User: What is the target?

Expert: It is TsaE from Pseudomonadota, a protein involved in making the tRNA modification threonylcarbamoyladenosine. Its binding site combines nonpolar strand residues, a short helix and loops bearing several charges.

User: Here is the target: MLTIGSTDAMQRLGQRLADAARPGDTIALSGDLGAGKSTLARMILNALGFAGEVPSPTFALILPYDPPEVRIPVIHADFYRLDGAMELEELGLDAGDPALLIAEWPERVGGLAGPDTLELRITGSDASERRIDAQPGHNWQARWQQIAGELS

And here is the starting minibinder, 88 residues long: SKEEAKAYVKRFFDIWSNLALDALEDQGYETDEVEDFFDRFFDALENGEPFDYEAELDRILGPDEIDAKNVVGSVVKFIKRLYRRKVQ

Predicted complex (target, then binder):
Amino acid sequence: MLTIGSTDAMQRLGQRLADAARPGDTIALSGDLGAGKSTLARMILNALGFAGEVPSPTFALILPYDPPEVRIPVIHADFYRLDGAMELEELGLDAGDPALLIAEWPERVGGLAGPDTLELRITGSDASERRIDAQPGHNWQARWQQIAGELS
Amino acid sequence: SKEEAKAYVKRFFDIWSNLALDALEDQGYETDEVEDFFDRFFDALENGEPFDYEAELDRILGPDEIDAKNVVGSVVKFIKRLYRRKVQ
């Protein structure tokens, strides 16, 4: 568990995640509306070099980002509208070249867990600190341990 | 094969376009013209024909409906990228 006490601390988390992420990884962001999922997703994209406006996740269902706008290919997807009956493979997100998947509402789709998936649950409010509960897949364990140690 | 790749992309297109239509309906938009837009987009994609989707969305939804256009446009961008990689 990691405690984030400010916007600057969340931005540092986003920077460290961007530095650690690789094509083919998944960063799965869960938590209630307003918990900071979209903010962290935007901070990751900004840290990967994207300078443009990141669309609202409520209305941006799936957005690809490719070099040179970002350092590695990224797909940012919001699964809010799915009901949990579909598997990730049915959505086509892994059909192209390897990309970092940033997934919001990951509980709305099956098959997202795996060795290259970092699951982050964000709880708290925008007026107070946030808690980050992580479930790193095998290939994320060392990277997450380092990130959490640097931010503690 | 190319025909298998086209069918593969078509399945993802059907899923994502229906999700976009549902999102628009939940926000109170009439979706008949958007559904027709998606059909015309995919037909143009398969035929290798130009399709100015931004102009079509401005016409159908209005130039000021940024959020609605982003819903539809995100699907268009994803499917075009996938089609290029899998079919072309």

How do they meet?

Expert: The binder uses helices 1 and 4. All structures and binding outcomes here are computed, with no experimental measurements behind them. Mutations are always in the binder, and each variant is built from and compared with the best design so far.

User: What happens with aspartate 43 to glutamate plus tyrosine 83 to tryptophan?

Expert: Predicted binding is improved, and both mutations are carried forward. Neither position 43 in helix 2 nor position 83 in helix 4 holds a steady target contact before or after, so contacts don't explain the gain.

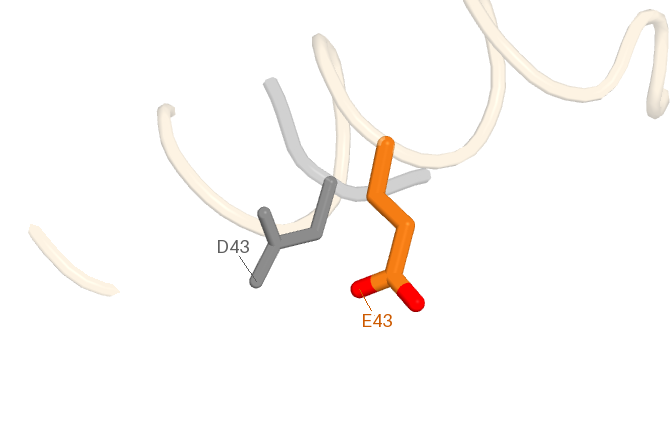
Aspartate 43 to glutamate, with the old side chain gray and the new one orange; target residues, blue in other close-ups, are too distant to draw. Only one of the repeated predictions is pictured each time, with dashes for its possible hydrogen bonds; the description keeps to bonds found in a majority of the models.

User: What about aspartate 26 to lysine with arginine 81 to threonine?

Expert: Predicted affinity decreases sharply. In helix 1, Asp26 forms a salt bridge with target Arg81, which positively charged lysine cannot keep. The binder's own Arg81, in helix 4, pairs with target Asp66 and lies against Pro64 and Ile75, whereas threonine hardly reaches that patch. Both bridges disappear and the binder shifts, but either mutation could be responsible.

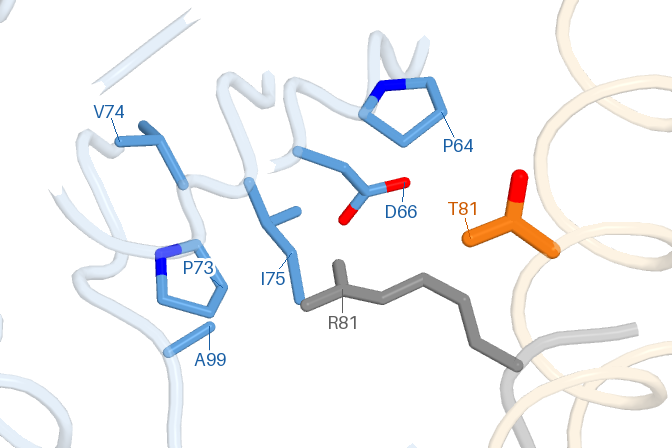
Arginine 81 to threonine, near target Pro64, Asp66 and Ile75.

User: And phenylalanine 12 to tyrosine?

Expert: This is predicted to weaken binding. Either ring rests on target Glu90, Leu91 and Gly92, and tyrosine adds a hydrogen bond to the Glu89 backbone. Farther along helix 1, however, Ile15 and Leu19 lose contact with target Met86 and Leu82. Accommodating the hydroxyl may cost more than its bond returns.

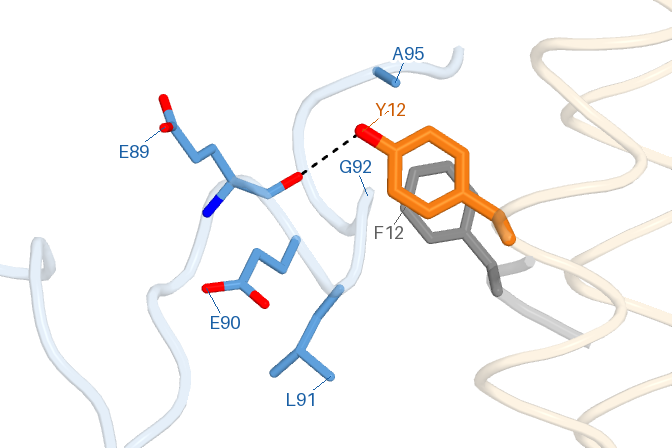
Phenylalanine 12 to tyrosine, beside target Glu89 through Gly92.

User: How does valine 75 to leucine fare with arginine 85 to lysine?

Expert: This helix 4 pair is predicted to be very damaging. Leucine loses valine's faint contact with target Ile62. Lysine keeps the salt bridge to target Asp97 but not arginine's packing against it, and binder Phe78 loses target Gly92. Shape may matter even when chemistry is conserved, though the two effects cannot be separated.

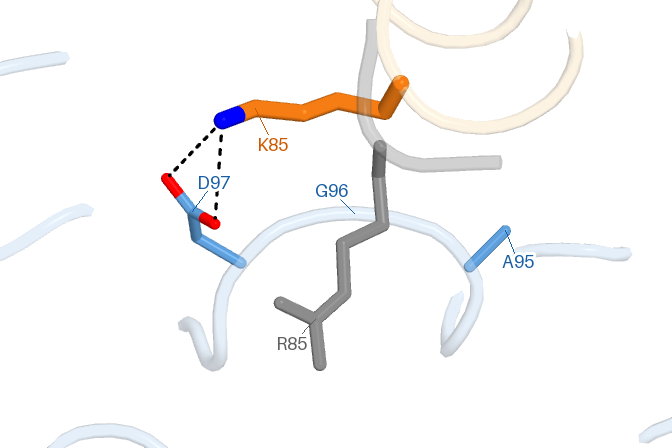
Arginine 85 to lysine, with target Ala95, Gly96 and Asp97.

User: What of leucine 19 to tyrosine plus alanine 23 to glutamate?

Expert: Predicted binding is reduced. Both helix 1 positions keep their partners, target Leu82 and Arg81 respectively. Glu23 even adds a salt bridge to that arginine, while the backbone of binder Asp22 loses its hydrogen bond to it. This exchange doesn't clearly explain the decline.

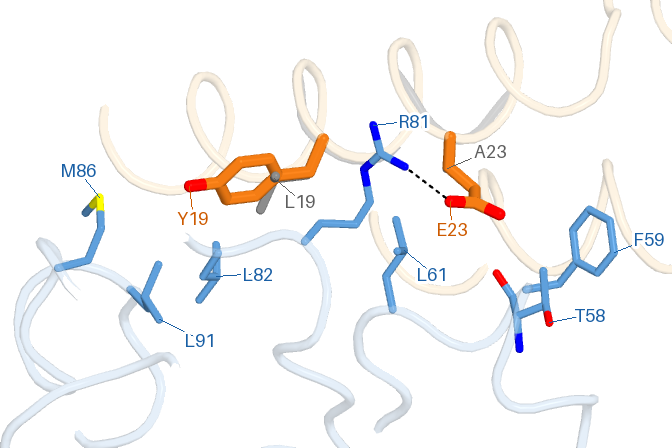
Leucine 19 to tyrosine and alanine 23 to glutamate, near target Phe59, Arg81 and Leu82.

User: And phenylalanine 12 to glutamine with tyrosine 29 to leucine?

Expert: The variant is predicted to be harmful. Glutamine hydrogen-bonds to the backbone of target Glu90, Leu91 and Gly92, perhaps a poor trade for a nonpolar ring covering them. In a binder loop, Leu29 also loses tyrosine's slight contact with target Phe59, so the cause is uncertain.

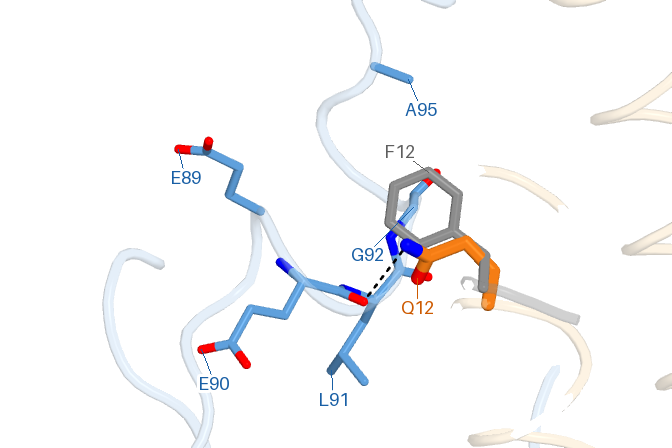
Phenylalanine 12 to glutamine, beside target Glu90, Leu91 and Gly92.

User: What does alanine 23 to tyrosine do alongside phenylalanine 78 to histidine?

Expert: Predicted affinity decreases greatly. Tyr23 adds contact with target Phe59. In helix 4, His78 still meets target Ile62 and Leu93 but hydrogen-bonds to the Gly92 backbone instead of packing there, and binder Arg85 loses its bridge to target Asp97. A polar ring may suit this greasy patch poorly, though histidine is not tested alone.

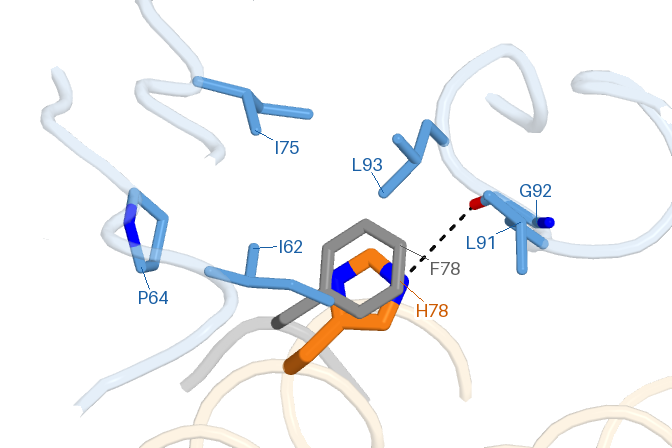
Phenylalanine 78 to histidine, among target Ile62, Gly92 and Leu93.

User: What about tryptophan 16 to leucine?

Expert: It is predicted to weaken binding severely. From helix 1, tryptophan spans target Leu61, Ile62 and Leu91 and hydrogen-bonds to the Leu91 backbone. Leucine retains only the Ile62 contact, suggesting that hydrophobicity cannot replace the broad ring and its hydrogen-bond donor.

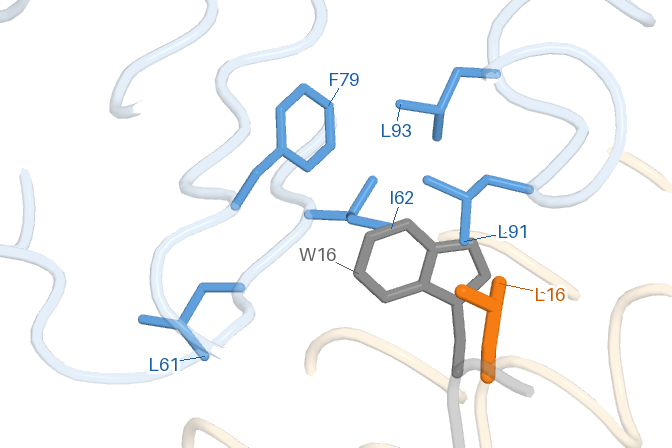
Tryptophan 16 to leucine, with target Leu61, Ile62 and Leu91.

User: And serine 74 to methionine plus arginine 81 to leucine?

Expert: Predicted binding is greatly reduced. Ser74 in helix 4 sits against target Leu63, and binder Arg81 pairs with target Asp66. The variant cannot be placed reliably on the target, so its contacts are unknown. Crowding by methionine and loss of the charge pair are both plausible.

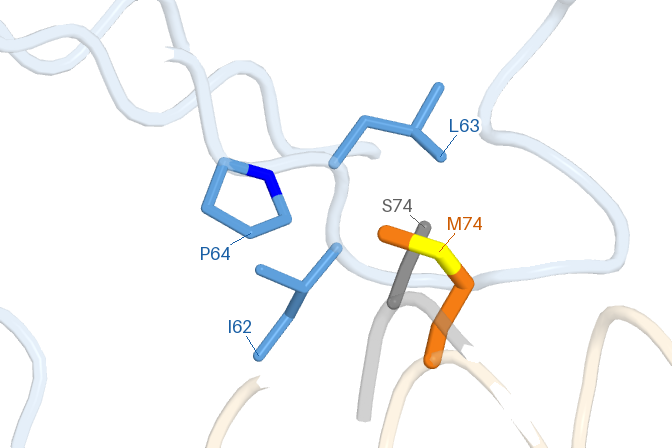
Serine 74 to methionine, near target Ile62, Leu63 and Pro64.

User: How about phenylalanine 78 to tyrosine?

Expert: That mutation is predicted to be damaging. The ring stays against target Ile62 and Leu93 and gains hydrogen bonds to the backbone of Gly92 and Leu93. A hydroxyl must shed water to enter an interface, and these bonds may not repay that cost.

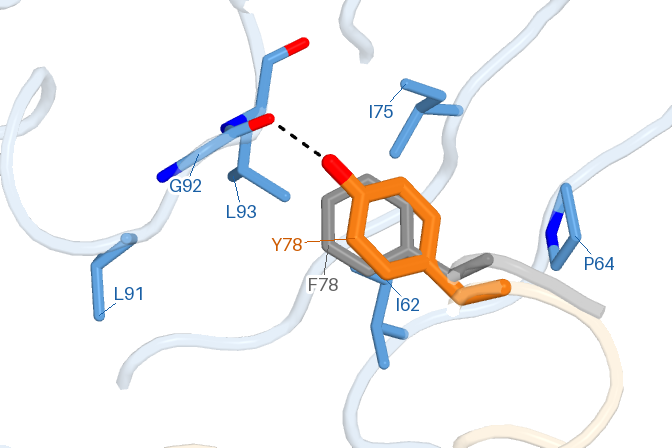
Phenylalanine 78 to tyrosine, among target Ile62, Gly92 and Leu93.

User: And serine 74 to glycine?

Expert: Predicted affinity increases greatly, making this the best design so far, and Gly74 is carried forward. Serine presses on target Leu63, while glycine only grazes Ile62, Leu63 and Pro64. Binder Asn70 now reaches target Pro55, and binder Arg81 hydrogen-bonds to the backbone of target Asp97. Although glycine usually destabilizes helices, removing the side chain may let helix 4 settle better against the strand.

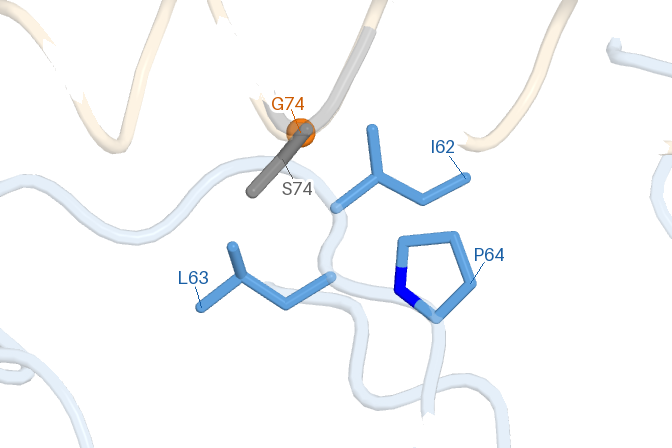
Serine 74 to glycine, near target Ile62, Leu63 and Pro64.

User: What happens with aspartate 67 to glutamate plus phenylalanine 78 to aspartate?

Expert: Together they are predicted to be very harmful. Beforehand, Asp67 in helix 4 touches target Phe59, and Phe78 nestles among target Ile62, Ile75, Gly92 and Leu93. No dependable arrangement emerges for the variant. A charge facing that nonpolar patch is a likely cause, but it is not isolated.

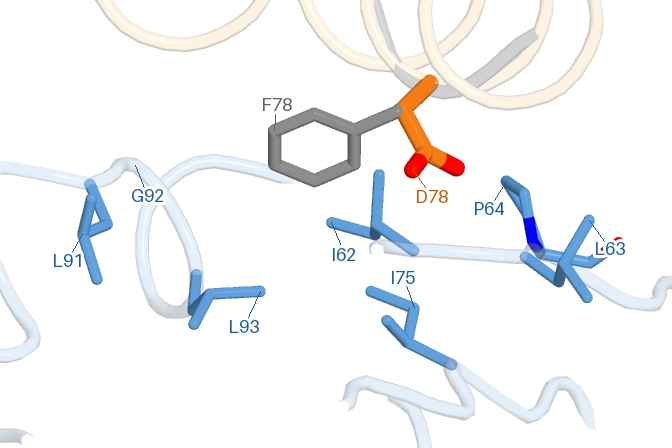
Phenylalanine 78 to aspartate, overlaid on the earlier design's pose, with target Ile62, Ile75 and Leu93.

User: And phenylalanine 78 to asparagine with arginine 84 to leucine?

Expert: Predicted binding is sharply reduced. Small, polar asparagine gives up phenylalanine's contacts and rests on target Pro64 instead. Farther along helix 4, leucine removes Arg84's salt bridge to target Asp97. Both losses may contribute.

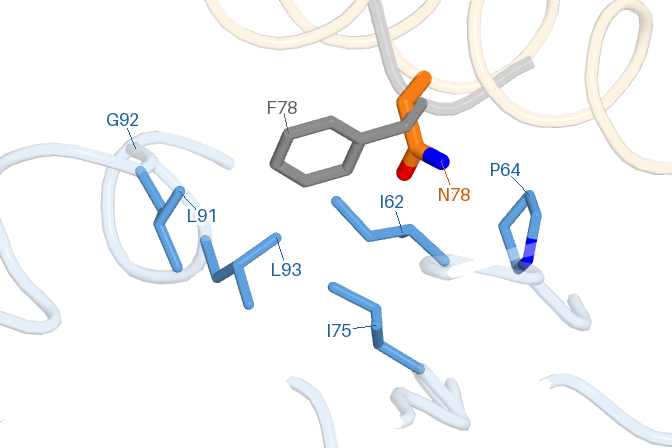
Phenylalanine 78 to asparagine, with target Ile62, Pro64 and Leu93.

User: What about phenylalanine 78 to arginine?

Expert: It is predicted to be highly damaging. Arginine keeps contact with target Ile75 and hydrogen-bonds to the Gly92 and Leu93 backbone, but no longer packs against Ile62 or Leu93. Binder Ile15, Trp16 and Leu19 also lose contacts. Polar bonds again seem a poor substitute for nonpolar packing here.

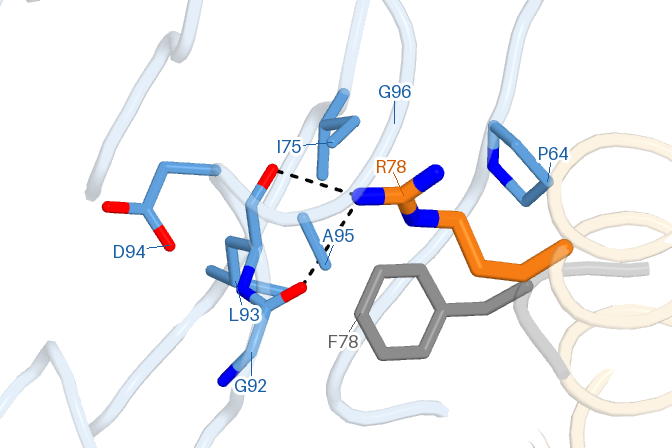
Phenylalanine 78 to arginine, near target Ile75, Gly92 and Leu93.

User: How does phenylalanine 12 to tyrosine fare with arginine 81 to glutamate?

Expert: Predicted affinity decreases. Tyr12 again bonds to the backbone of target Glu89. Glu81 loses arginine's bridge to target Asp66 and puts a negative charge near target Asp97. Repulsion is plausible, but tyrosine alone is already unfavorable in an earlier variant, so glutamate's share is unclear.

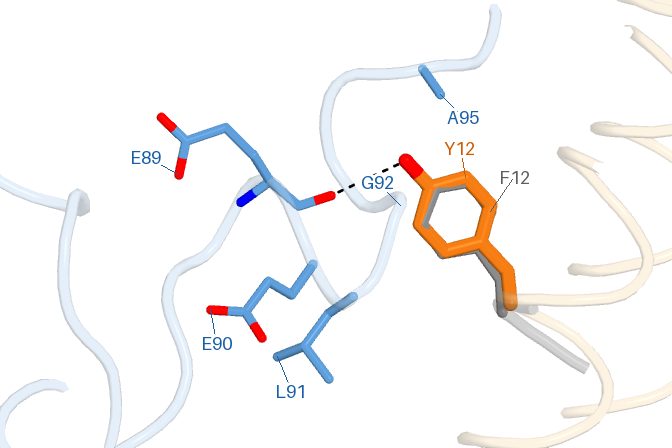
Phenylalanine 12 to tyrosine, with target Glu89 through Gly92 and Ala95.

User: And phenylalanine 12 to isoleucine plus alanine 23 to tyrosine?

Expert: The pair is predicted to be tolerated, with no clear gain, and is not kept. Isoleucine preserves the packing on target Glu90, Leu91 and Gly92. Tyr23 keeps alanine's contact with target Arg81 and adds packing and backbone hydrogen bonds at Thr58 and Phe59. Both mutations may be neutral, or their effects may cancel.

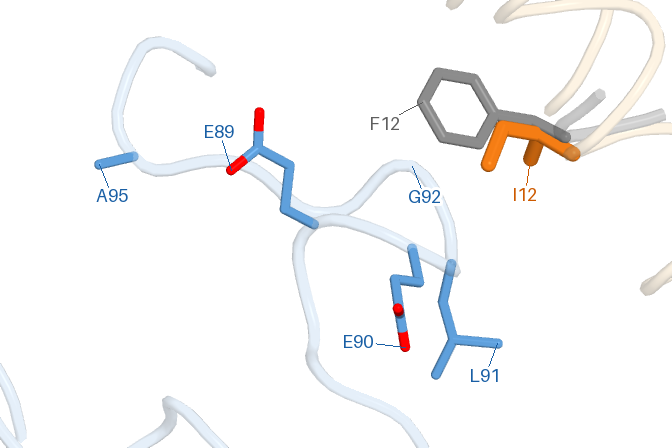
Phenylalanine 12 to isoleucine, beside target Glu90, Leu91 and Gly92.

User: What does alanine 20 to phenylalanine do?

Expert: It is predicted to weaken binding greatly. Alanine in helix 1 just brushes target Leu61, whereas phenylalanine meets Thr58, Phe59, Leu61 and Arg81. The binder moves, its Phe12 losing target Glu90 and Gly92 and its Trp16 losing target Leu61. The added bulk probably acts as a wedge.

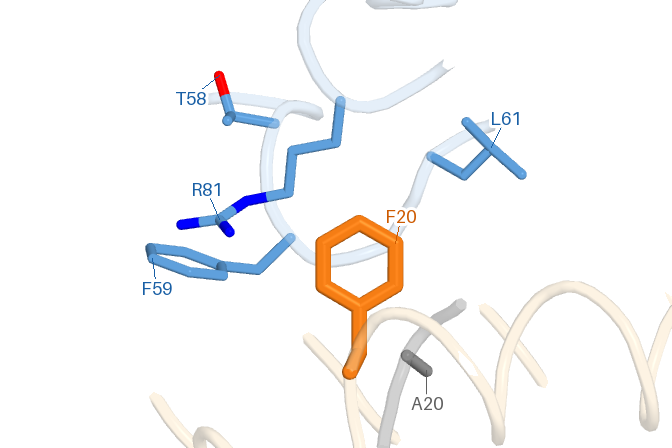
Alanine 20 to phenylalanine, with target Thr58, Phe59, Leu61 and Arg81.

User: And arginine 84 to lysine?

Expert: Predicted binding is essentially unchanged, and Arg84 stays. Lysine loses the salt bridge to target Asp97 and finds no lasting partner. That bridge seems dispensable, perhaps because binder Arg81 and Arg85 also engage the same aspartate.

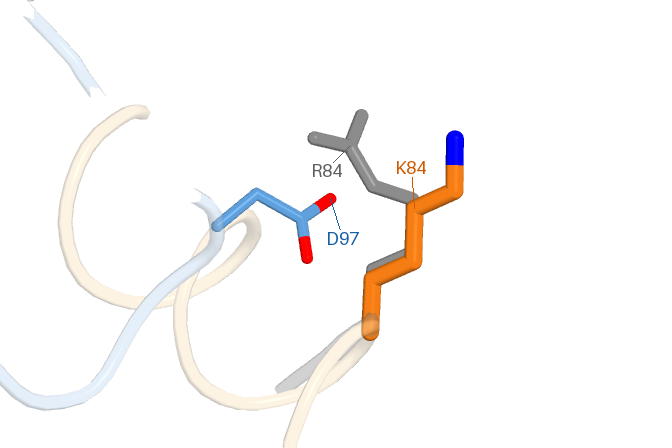
Arginine 84 to lysine, near target Asp97.

User: What about aspartate 67 to threonine?

Expert: This is predicted to be harmless, but it offers no clear advantage and is not kept. Both side chains lie against target Phe59, a contact that apparently needs no negative charge.

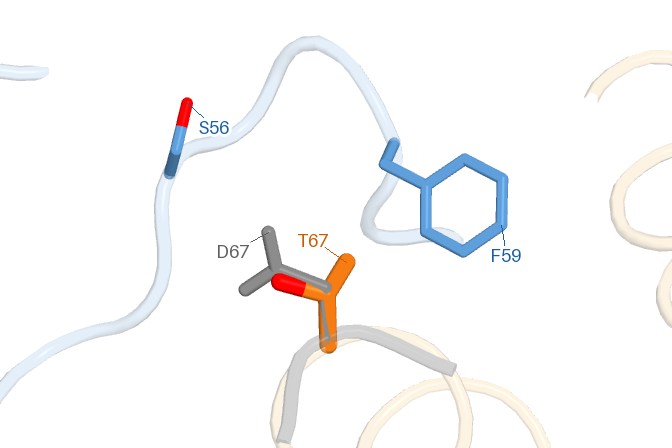
Aspartate 67 to threonine, near target Ser56 and Phe59.

User: Which design is best overall?

Expert: It combines aspartate 43 to glutamate, serine 74 to glycine and tyrosine 83 to tryptophan. Its predicted binding is greatly improved over the start, and its interface is modelled confidently.

Its sequence is: SKEEAKAYVKRFFDIWSNLALDALEDQGYETDEVEDFFDRFFEALENGEPFDYEAELDRILGPDEIDAKNVVGGVVKFIKRLWRRKVQ

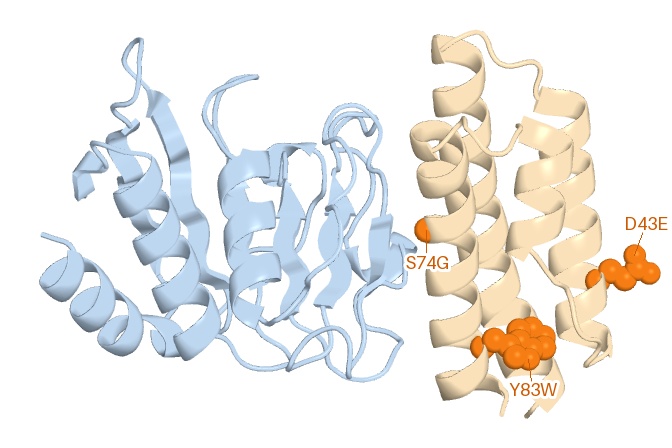
The final complex, with the target pale blue, the binder pale orange and side chains differing from the start as orange spheres.

User: What does this target want from a binder?

Expert: The predictions favor a nonpolar center. Binder Trp16 covers target Leu61, Ile62 and Leu91, and binder Phe78 fits against target Ile62, Ile75 and Leu93. Binder position 12 suits phenylalanine over target Glu90 through Gly92, with isoleucine tolerated in one paired variant. Where the helices approach the target closely, small residues are favored: alanine at 20 and glycine at 74.

Around that center, the predictions favor complementary charges, with binder Asp26 facing target Arg81, and binder Arg81 and Arg85 facing target Asp66 and Asp97, although that evidence comes from paired mutations. Binder positions 67 and 84 accept threonine and lysine, respectively.

They disfavor shrinking Trp16, adding bulk at 20 and probably 74, reversing those charges, and placing polar groups at 12 or 78, even when new hydrogen bonds form.